# Reviewing a nanobody against a Vibrio owensii peptidoglycan-binding domain

The target is a peptidoglycan-binding domain-containing protein from Vibrio owensii, possibly a single domain of it: AMGNEIERATLSVGSRGDDVRELQLALNISPDGVFGSGDTLPALIEYQRDHKLTPDGVCGTSTWRSIECEVYGL

The starting binder is a 121-residue nanobody (VHH): QVQLVESGGGLVQAGGSLRLSCAASGYTFSIFAMGWFRQAPGKEREGVAAMSLFTDRALYADSVKGRFTISRDKGKNTVYLQMDSLKPEDTATYYCAARDNSSYDITYNHWGQGTQVTVSS

Predicted starting complex, target first:
Amino acid sequence: AMGNEIERATLSVGSRGDDVRELQLALNISPDGVFGSGDTLPALIEYQRDHKLTPDGVCGTSTWRSIECEVYGL
Amino acid sequence: QVQLVESGGGLVQAGGSLRLSCAASGYTFSIFAMGWFRQAPGKEREGVAAMSLFTDRALYADSVKGRFTISRDKGKNTVYLQMDSLKPEDTATYYCAARDNSSYDITYNHWGQGTQVTVSS
């Protein structure tokens, strides 16, 4: 298969970088690339609740698959 | 203020290839994702491929993995869909779409007019 065969990074409070910016853009919050407890954590938990995911504030495989479907339409 | 123009559609025999292009113009620097969608008559529009313009990560629907490739020109606001090993079930109108952060809606908010792809047996 082509495209996204590489596993996405699991993100949580303290994570930094472009994967965090991508998550923040998908959550429609400021994409500063820093997964903090002030904005990114509560936004992710709200997303998880709204999409029937475990609302653990950890963007792992299940959350990324949900984002791919809901944000990217795949 | 964003305009998307698709090109490259046409008629092709099964097993053939086409390359679609989507040129974005206007206020494009806030776009973070672009994608290709398709709709056949009587069916719902479905996602085909998408690309994060932030990370260049490519994503594909299961039905096209291994056959289609999304890519972009770094010096232009253009994305491409290379479609290989085409099947009659790929027949559809193909739409380019883009997503920016100008609203809190989490769906694509800019759409092209579409280009027809017809795959004959």
């Amino acid at each position: 298969a082509m495209g996204n065969e590489i596993e996405r990074a699991t993100l949580s409070v303290g994570s930094r970088g472009d994967d965090v910016r991508e998550l923040q853009l998908a959550l429609n919050i400021s994409p500063d690339g820093v997964f903090g407890s002030g904005d990114t954590l509560p936004a992710l938990i709200e997303y998880q609740r709204d999409h029937k995911l475990t609302p653990d504030g950890v963007c792992g495989t299940s959350t990324w698959r949900s984002i791919e479907c809901e944000v990217y339409g795949l | 203020q964003v305009q998307l123009v698709e090109s490259g559609g046409g008629l092709v025999q099964a097993g053939g290839s086409l390359r679609l292009s989507c040129a974005a113009s206007g206020y494009t620097f806030s776009i973070f994702a672009m994608g290709w969608f398709r709709q056949a008559p009587g069916k719902e529009r479905e996602g085909v491929a998408a690309m994060s313009l932030f990370t260049d990560r490519a994503l594909y629907a299961d039905s096209v993995k291994g056959r289609f490739t999304i890519s972009r020109d770094k010096g232009k606001n253009t994305v491409y869909l290379q479609m290989d090993s085409l099947k009659p079930e790929d027949t559809a109108t193909y739409y380019c779409a883009a997503r920016d952060n100008s609203s809190y809606d989490i769906t694509y908010n800019h759409w092209g007019q579409g280009t027809q792809v017809t795959v004959s047996s």

The target's site includes a helical face carrying D18, D19, R21, E22, L25 and A26, a second carrying E68, E70, V71 and Y72, and nearby loop residues such as R8, N28 and L74. At the start, binder residues A33, A50, L59 and Y108 gather around target Y72, while F32 and F54 rest on target L25.

All structures and binding outcomes here come from prediction, with no assay behind them. Numbering is sequential along each chain, not by an antibody scheme. Each design is compared with the running best, initially the starting binder.

## Design 1: R57Q and A58V

In the binder's CDR2, R57 forms a salt bridge with target D19 and lies against the like-charged R8, while A58 grazes G3 and N4. The predicted outcome of R57Q with A58V is a loss of affinity, and both are dropped. The variant has no reliable pose. Removing a positive charge beside an acidic patch may be responsible, but the replacements cannot be separated.

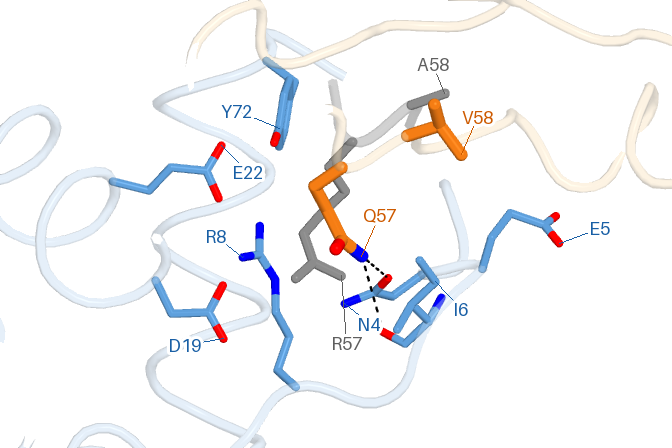
R57Q and A58V near target N4, R8, D19 and E22, with old side chains gray, new ones orange and target residues blue. Here and below, any dashes link polar atoms that lie close in one sampled model; the text counts only contacts that most of the models share.

## Design 2: I106R

Binder I106, in CDR3, only brushes target A26, E70 and V71. In predicted binding, I106R ties with the running best and is set aside. The arginine just reaches E70 and forms no salt bridge, so the opposite charges apparently gain little from being neighbors.

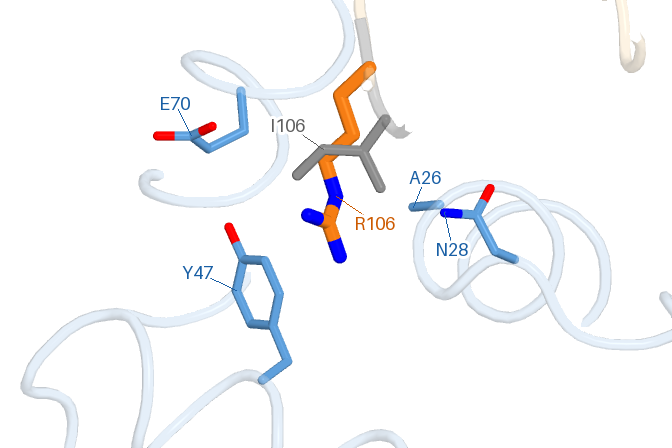
I106R with target A26, N28, Y47 and E70.

## Design 3: L59K

Binder L59, in CDR2, lies against target E68, Y72 and L74. With L59K, affinity will probably stay put, so leucine remains. The lysine keeps Y72 and L74, presumably through its hydrocarbon stem, but does not pair with E68. Binder R99 gains hydrogen bonds to the E70 and V71 backbone while A33 loses Y72, changes that may offset each other.

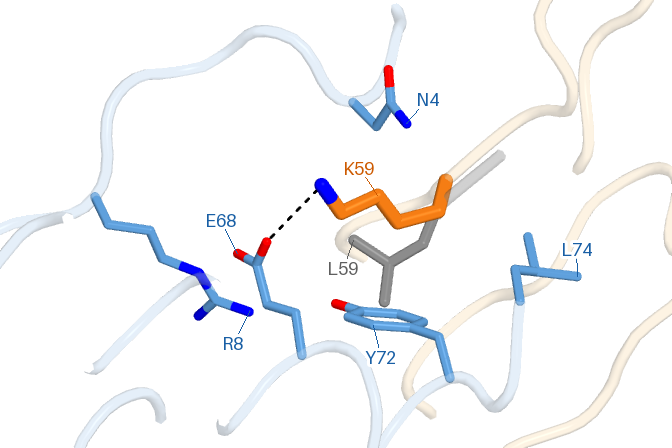
L59K with target E68, Y72 and L74.

## Design 4: A33I

Binder A33, in CDR1, sets its methyl group against target Y72. A33I greatly improves predicted affinity and becomes the running best. Isoleucine reaches V71 as well as Y72, probably filling hydrophobic space that alanine leaves open. Binder R57 also gains a salt bridge with E68 and contact with Y72, while L59 loses L74 and Y60 loses G3.

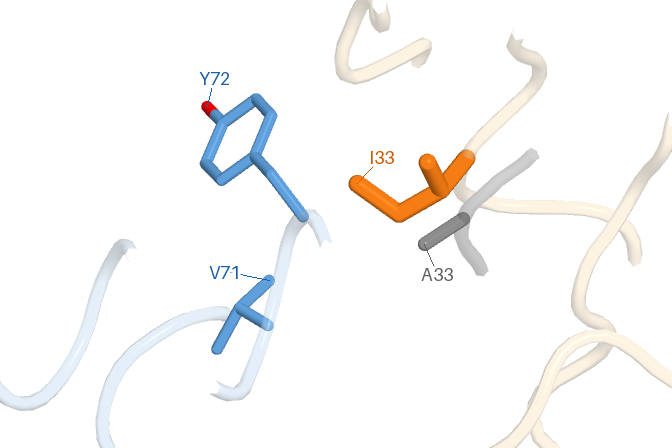
A33I with target V71 and Y72.

## Design 5: Y104F

Binder Y104, in CDR3, makes glancing contact with target N28. For Y104F, the prediction is no real change in affinity, and it is not kept. Phenylalanine sits more fully against N28, but neither that contact nor the missing hydroxyl seems to matter much.

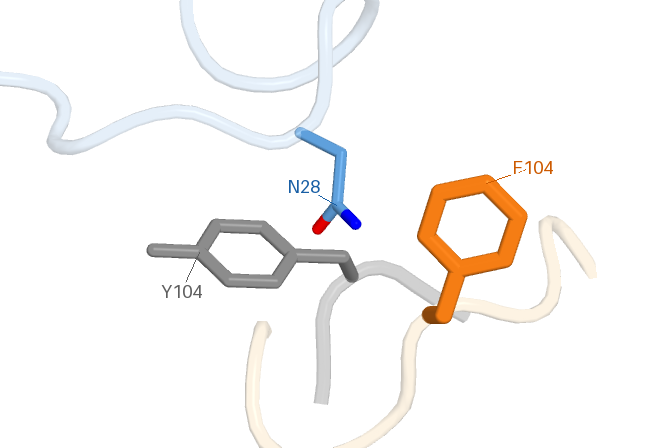
Y104F with target N28, the old binder laid onto the new pose.

## Design 6: F32W and Y104I

Binder F32, in CDR1, rests on target L25, and Y104 grazes N28. Against the running best, F32W with Y104I is a predicted tie, so neither is adopted. Tryptophan spreads across E22, L25 and V71, isoleucine finds no lasting contact, and binder R57 no longer packs against E68. There seems to be room for a larger ring at 32, though its own effect is not isolated.

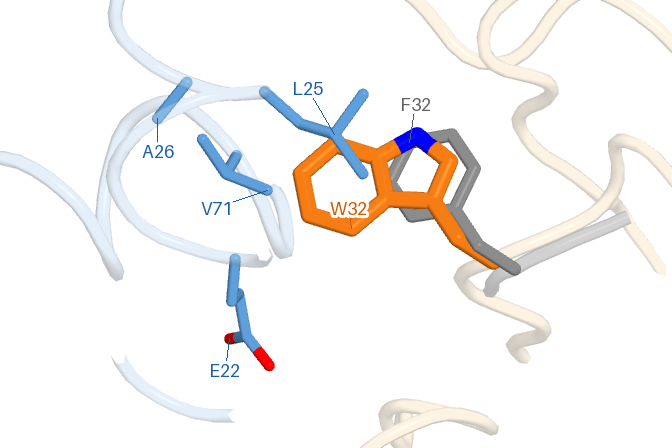
F32W with target E22, L25, A26 and V71.

## Design 7: Y104E

This replacement puts an acid where binder Y104 brushes target N28. With Y104E, affinity is expected to hold steady, and tyrosine stays. The glutamate has no persistent partner, and binder R57 again loses its packing against E68. The charge is probably tolerated because it can remain in solvent.

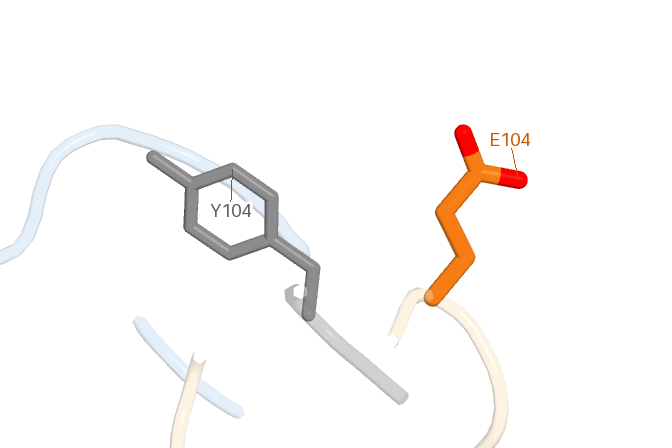
Y104E, the old binder laid onto the new pose, with no target residue close enough to draw.

## Design 8: R99P

In the running best, binder R99 in CDR3 hydrogen-bonds to the backbone of target E70 and V71. R99P greatly weakens predicted affinity and is discarded. No dependable pose emerges. Arginine is well suited to donating hydrogen bonds to carbonyls exposed at a helix end, which proline cannot do. Proline's rigid ring may also distort the base of CDR3.

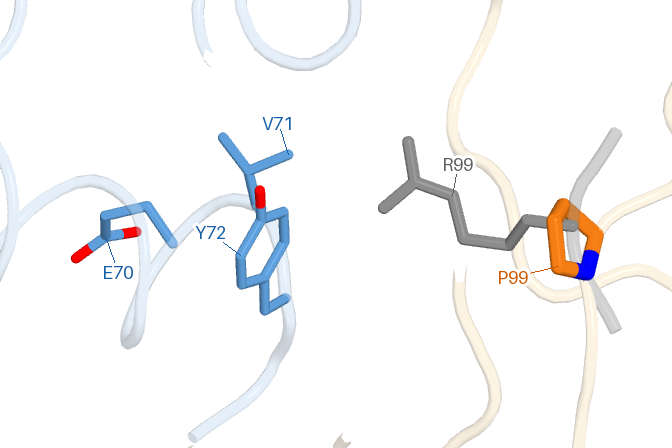
R99P with target E70, V71 and Y72.

## Design 9: A50L and T55I

In CDR2, binder A50 touches target Y72 and L74, while T55 lies against D18 and E22 and hydrogen-bonds to E22. The predicted outcome of A50L with T55I is a large loss of affinity, and both are dropped.

The pose shifts. Leucine keeps alanine's partners, but isoleucine retains only D18. Binder I33 loses V71 and S52 loses E22 and Y72, although R57 gains a salt bridge with D19 and L59 regains L74. Crowding at 50, the missing hydroxyl at 55, or both could be responsible.

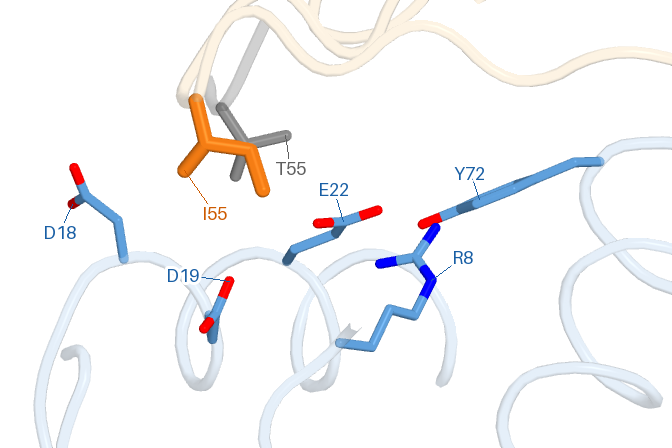
T55I with target R8, D18, D19, E22 and Y72.

## Design 10: L59I

Binder L59 now touches target N4, E68 and Y72. L59I and the running best come out level in predicted binding, so leucine stays. Isoleucine keeps Y72 and trades the other partners for M2, G3 and L74. As with lysine, holding on to Y72 may be all this position needs to do.

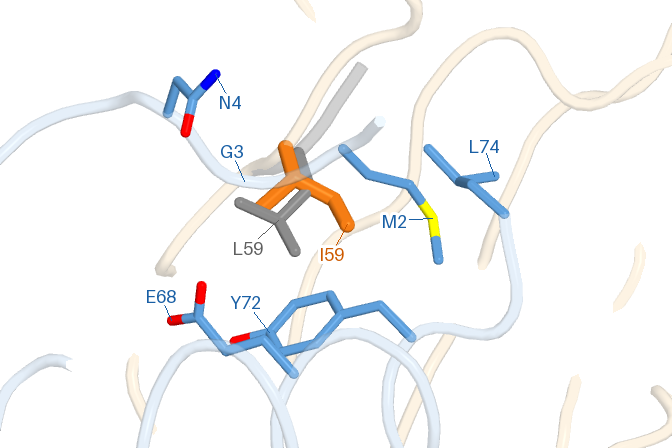
L59I with target M2, G3, N4, E68, Y72 and L74.

## Design 11: S52N

Binder S52, in CDR2, hydrogen-bonds to target E22 and sits against Y72. With S52N, affinity will probably decrease, so serine is retained. Asparagine stays against Y72 and moves its hydrogen bond there. Binder R57 gains salt bridges with D19 and E22, but A50 loses L74, F54 loses R21 and T55 loses D18. The larger amide likely fits poorly between the two helices and disturbs its neighbors.

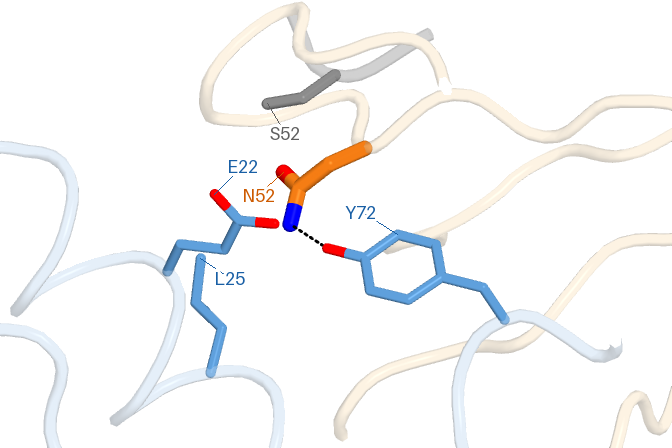
S52N with target E22, L25 and Y72.

## Design 12: Y104A

Here the ring of binder Y104, in light contact with target N28, is cut back to a methyl group. Y104A leaves predicted affinity about as it is and is not carried forward. Alanine still grazes N28, suggesting that the ring contributes little.

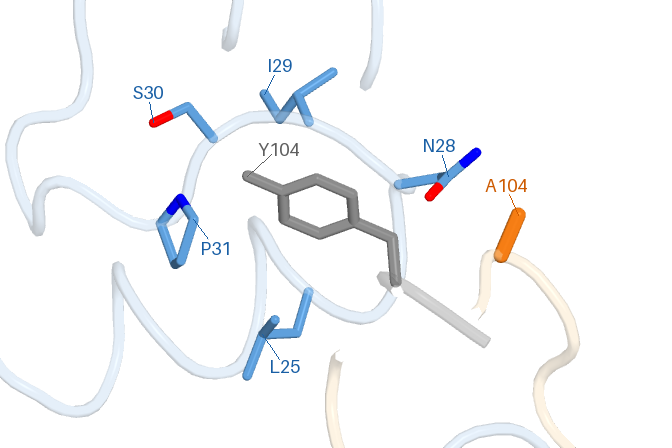
Y104A with target L25, N28, I29, S30 and P31.

## Design 13: Y104H

A smaller, polar ring replaces binder Y104 at its slight contact with target N28. For Y104H, the predicted outcome is essentially unchanged affinity, and the running best stands. Histidine settles against N28, and binder F32 picks up V71. Like phenylalanine, it suggests that closer contact with N28 is not enough to help.

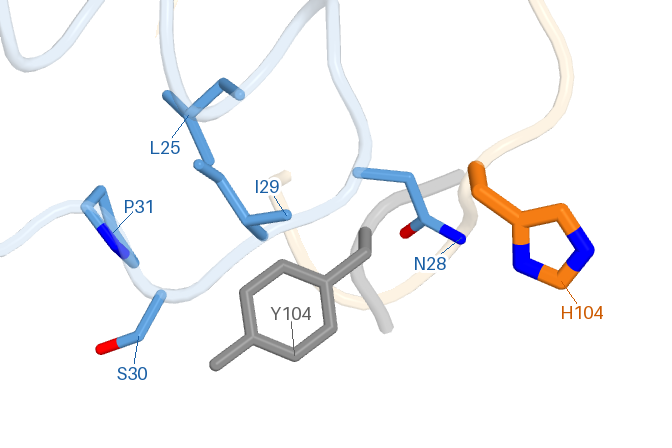
Y104H with target L25, N28, I29, S30 and P31.

## Design 14: F54V and Y104K

Binder F54, in CDR2, lies on target R21 and L25, while Y104 skims N28. In predicted binding, F54V with Y104K has the advantage, and the pair joins A33I in the running best.

Valine gives up L25 and sits against D18, R21 and E22, and lysine rests on N28. Binder A50 loses L74, S52 loses its hydrogen bond to E22, and R57 loses its packing against E68. Valine may fit the helix more easily, or lysine may suit the target's overall negative charge. The earlier ties at 104 hint at valine, but neither replacement is tested alone.

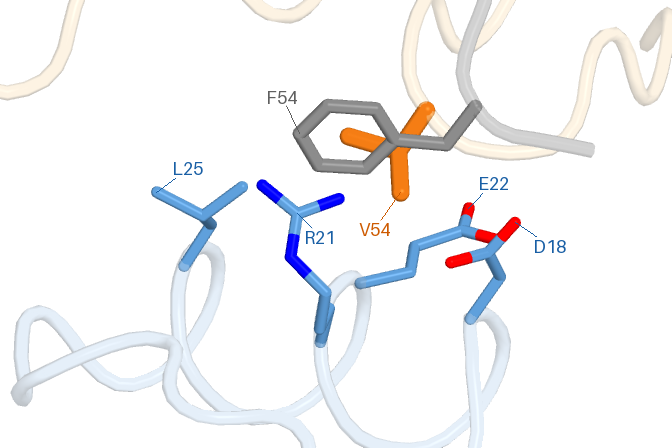
F54V with target D18, R21, E22 and L25.

## Design 15: A58I and T107R

Binder A58 now has no lasting target contact, and T107 in CDR3 only brushes E70 and V71. With A58I and T107R, affinity is expected to stay about the same, so neither is kept. Isoleucine finds no partner, and arginine merely grazes E70. Elsewhere in the binder, R57 gains a salt bridge with D19, S103 a backbone hydrogen bond to N28 and I106 contact with V71, while N101 loses L25. Both replaced positions seem peripheral.

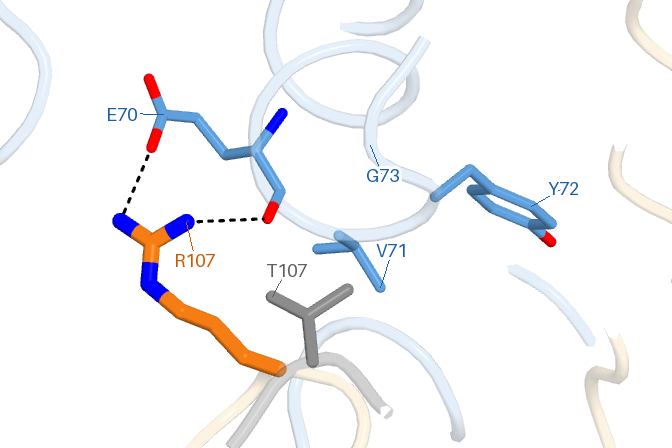
T107R with target E70, V71, Y72 and G73.

## Design 16: D56G

Binder D56, in CDR2, makes no stable contact with the target. D56G improves predicted affinity and becomes the running best. Glycine has no steady contact either, but binder F32 gains V71, A50 regains L74 and S52 recovers its hydrogen bond to E22. The benefit is presumably indirect: glycine may ease the turn between T55 and R57, and it removes a negative charge from a loop facing acidic residues.

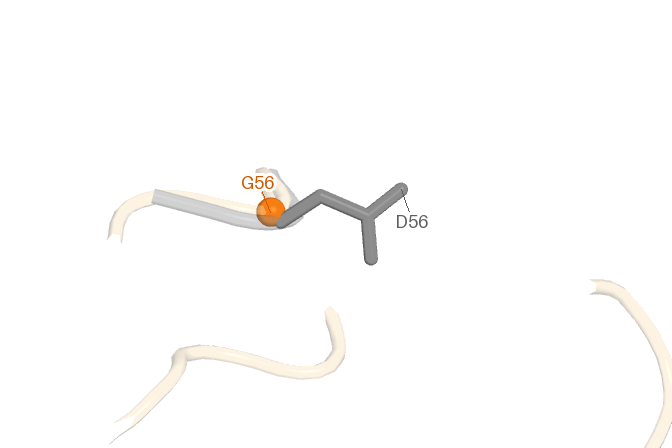
D56G, with no target residue close enough to draw.

## The overall best design

The best design carries A33I, F54V, D56G and Y104K. It has a confidently modelled interface and is predicted to bind far better than the starting nanobody.

Its sequence is: QVQLVESGGGLVQAGGSLRLSCAASGYTFSIFIMGWFRQAPGKEREGVAAMSLVTGRALYADSVKGRFTISRDKGKNTVYLQMDSLKPEDTATYYCAARDNSSKDITYNHWGQGTQVTVSS

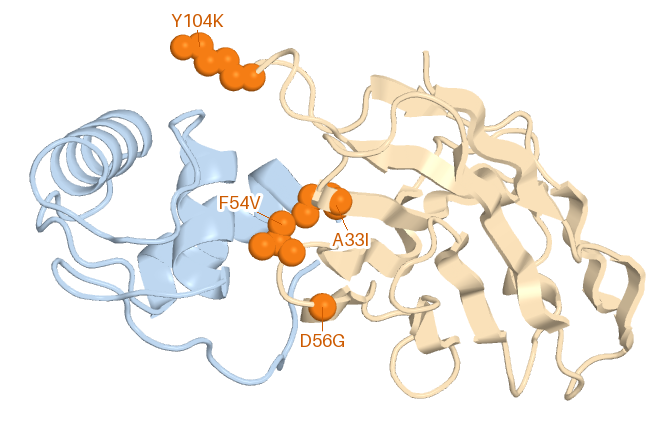
The final complex, with the target pale blue, the binder pale orange and side chains that differ from the start as orange spheres.

## What this target wants

The predictions favor hydrophobic coverage of target V71 and Y72. Isoleucine at binder position 33 gives the clearest gain. A50, S52, L59 and Y108 also surround Y72, with Y108 hydrogen-bonding to its backbone, and an aromatic ring at 32 spans L25 and V71.

Against the acidic helix, they favor small hydroxyl side chains at binder 52 and 55, both hydrogen-bonding to target E22, with glycine at 56. Valine at 54 is supported only together with lysine at 104. Arginine is worth keeping at 57, where it ends up paired with target E68, and at 99, where it can reach the E70 and V71 backbone. Framework K65 adds a salt bridge with target E5 but is untested.

The predictions argue against proline at 99, asparagine at 52, and the pairs A50L with T55I and R57Q with A58V. Position 59 tolerates isoleucine or lysine and 104 accepts varied chemistry, while the arginines tried at 106 and 107 bring no predicted gain.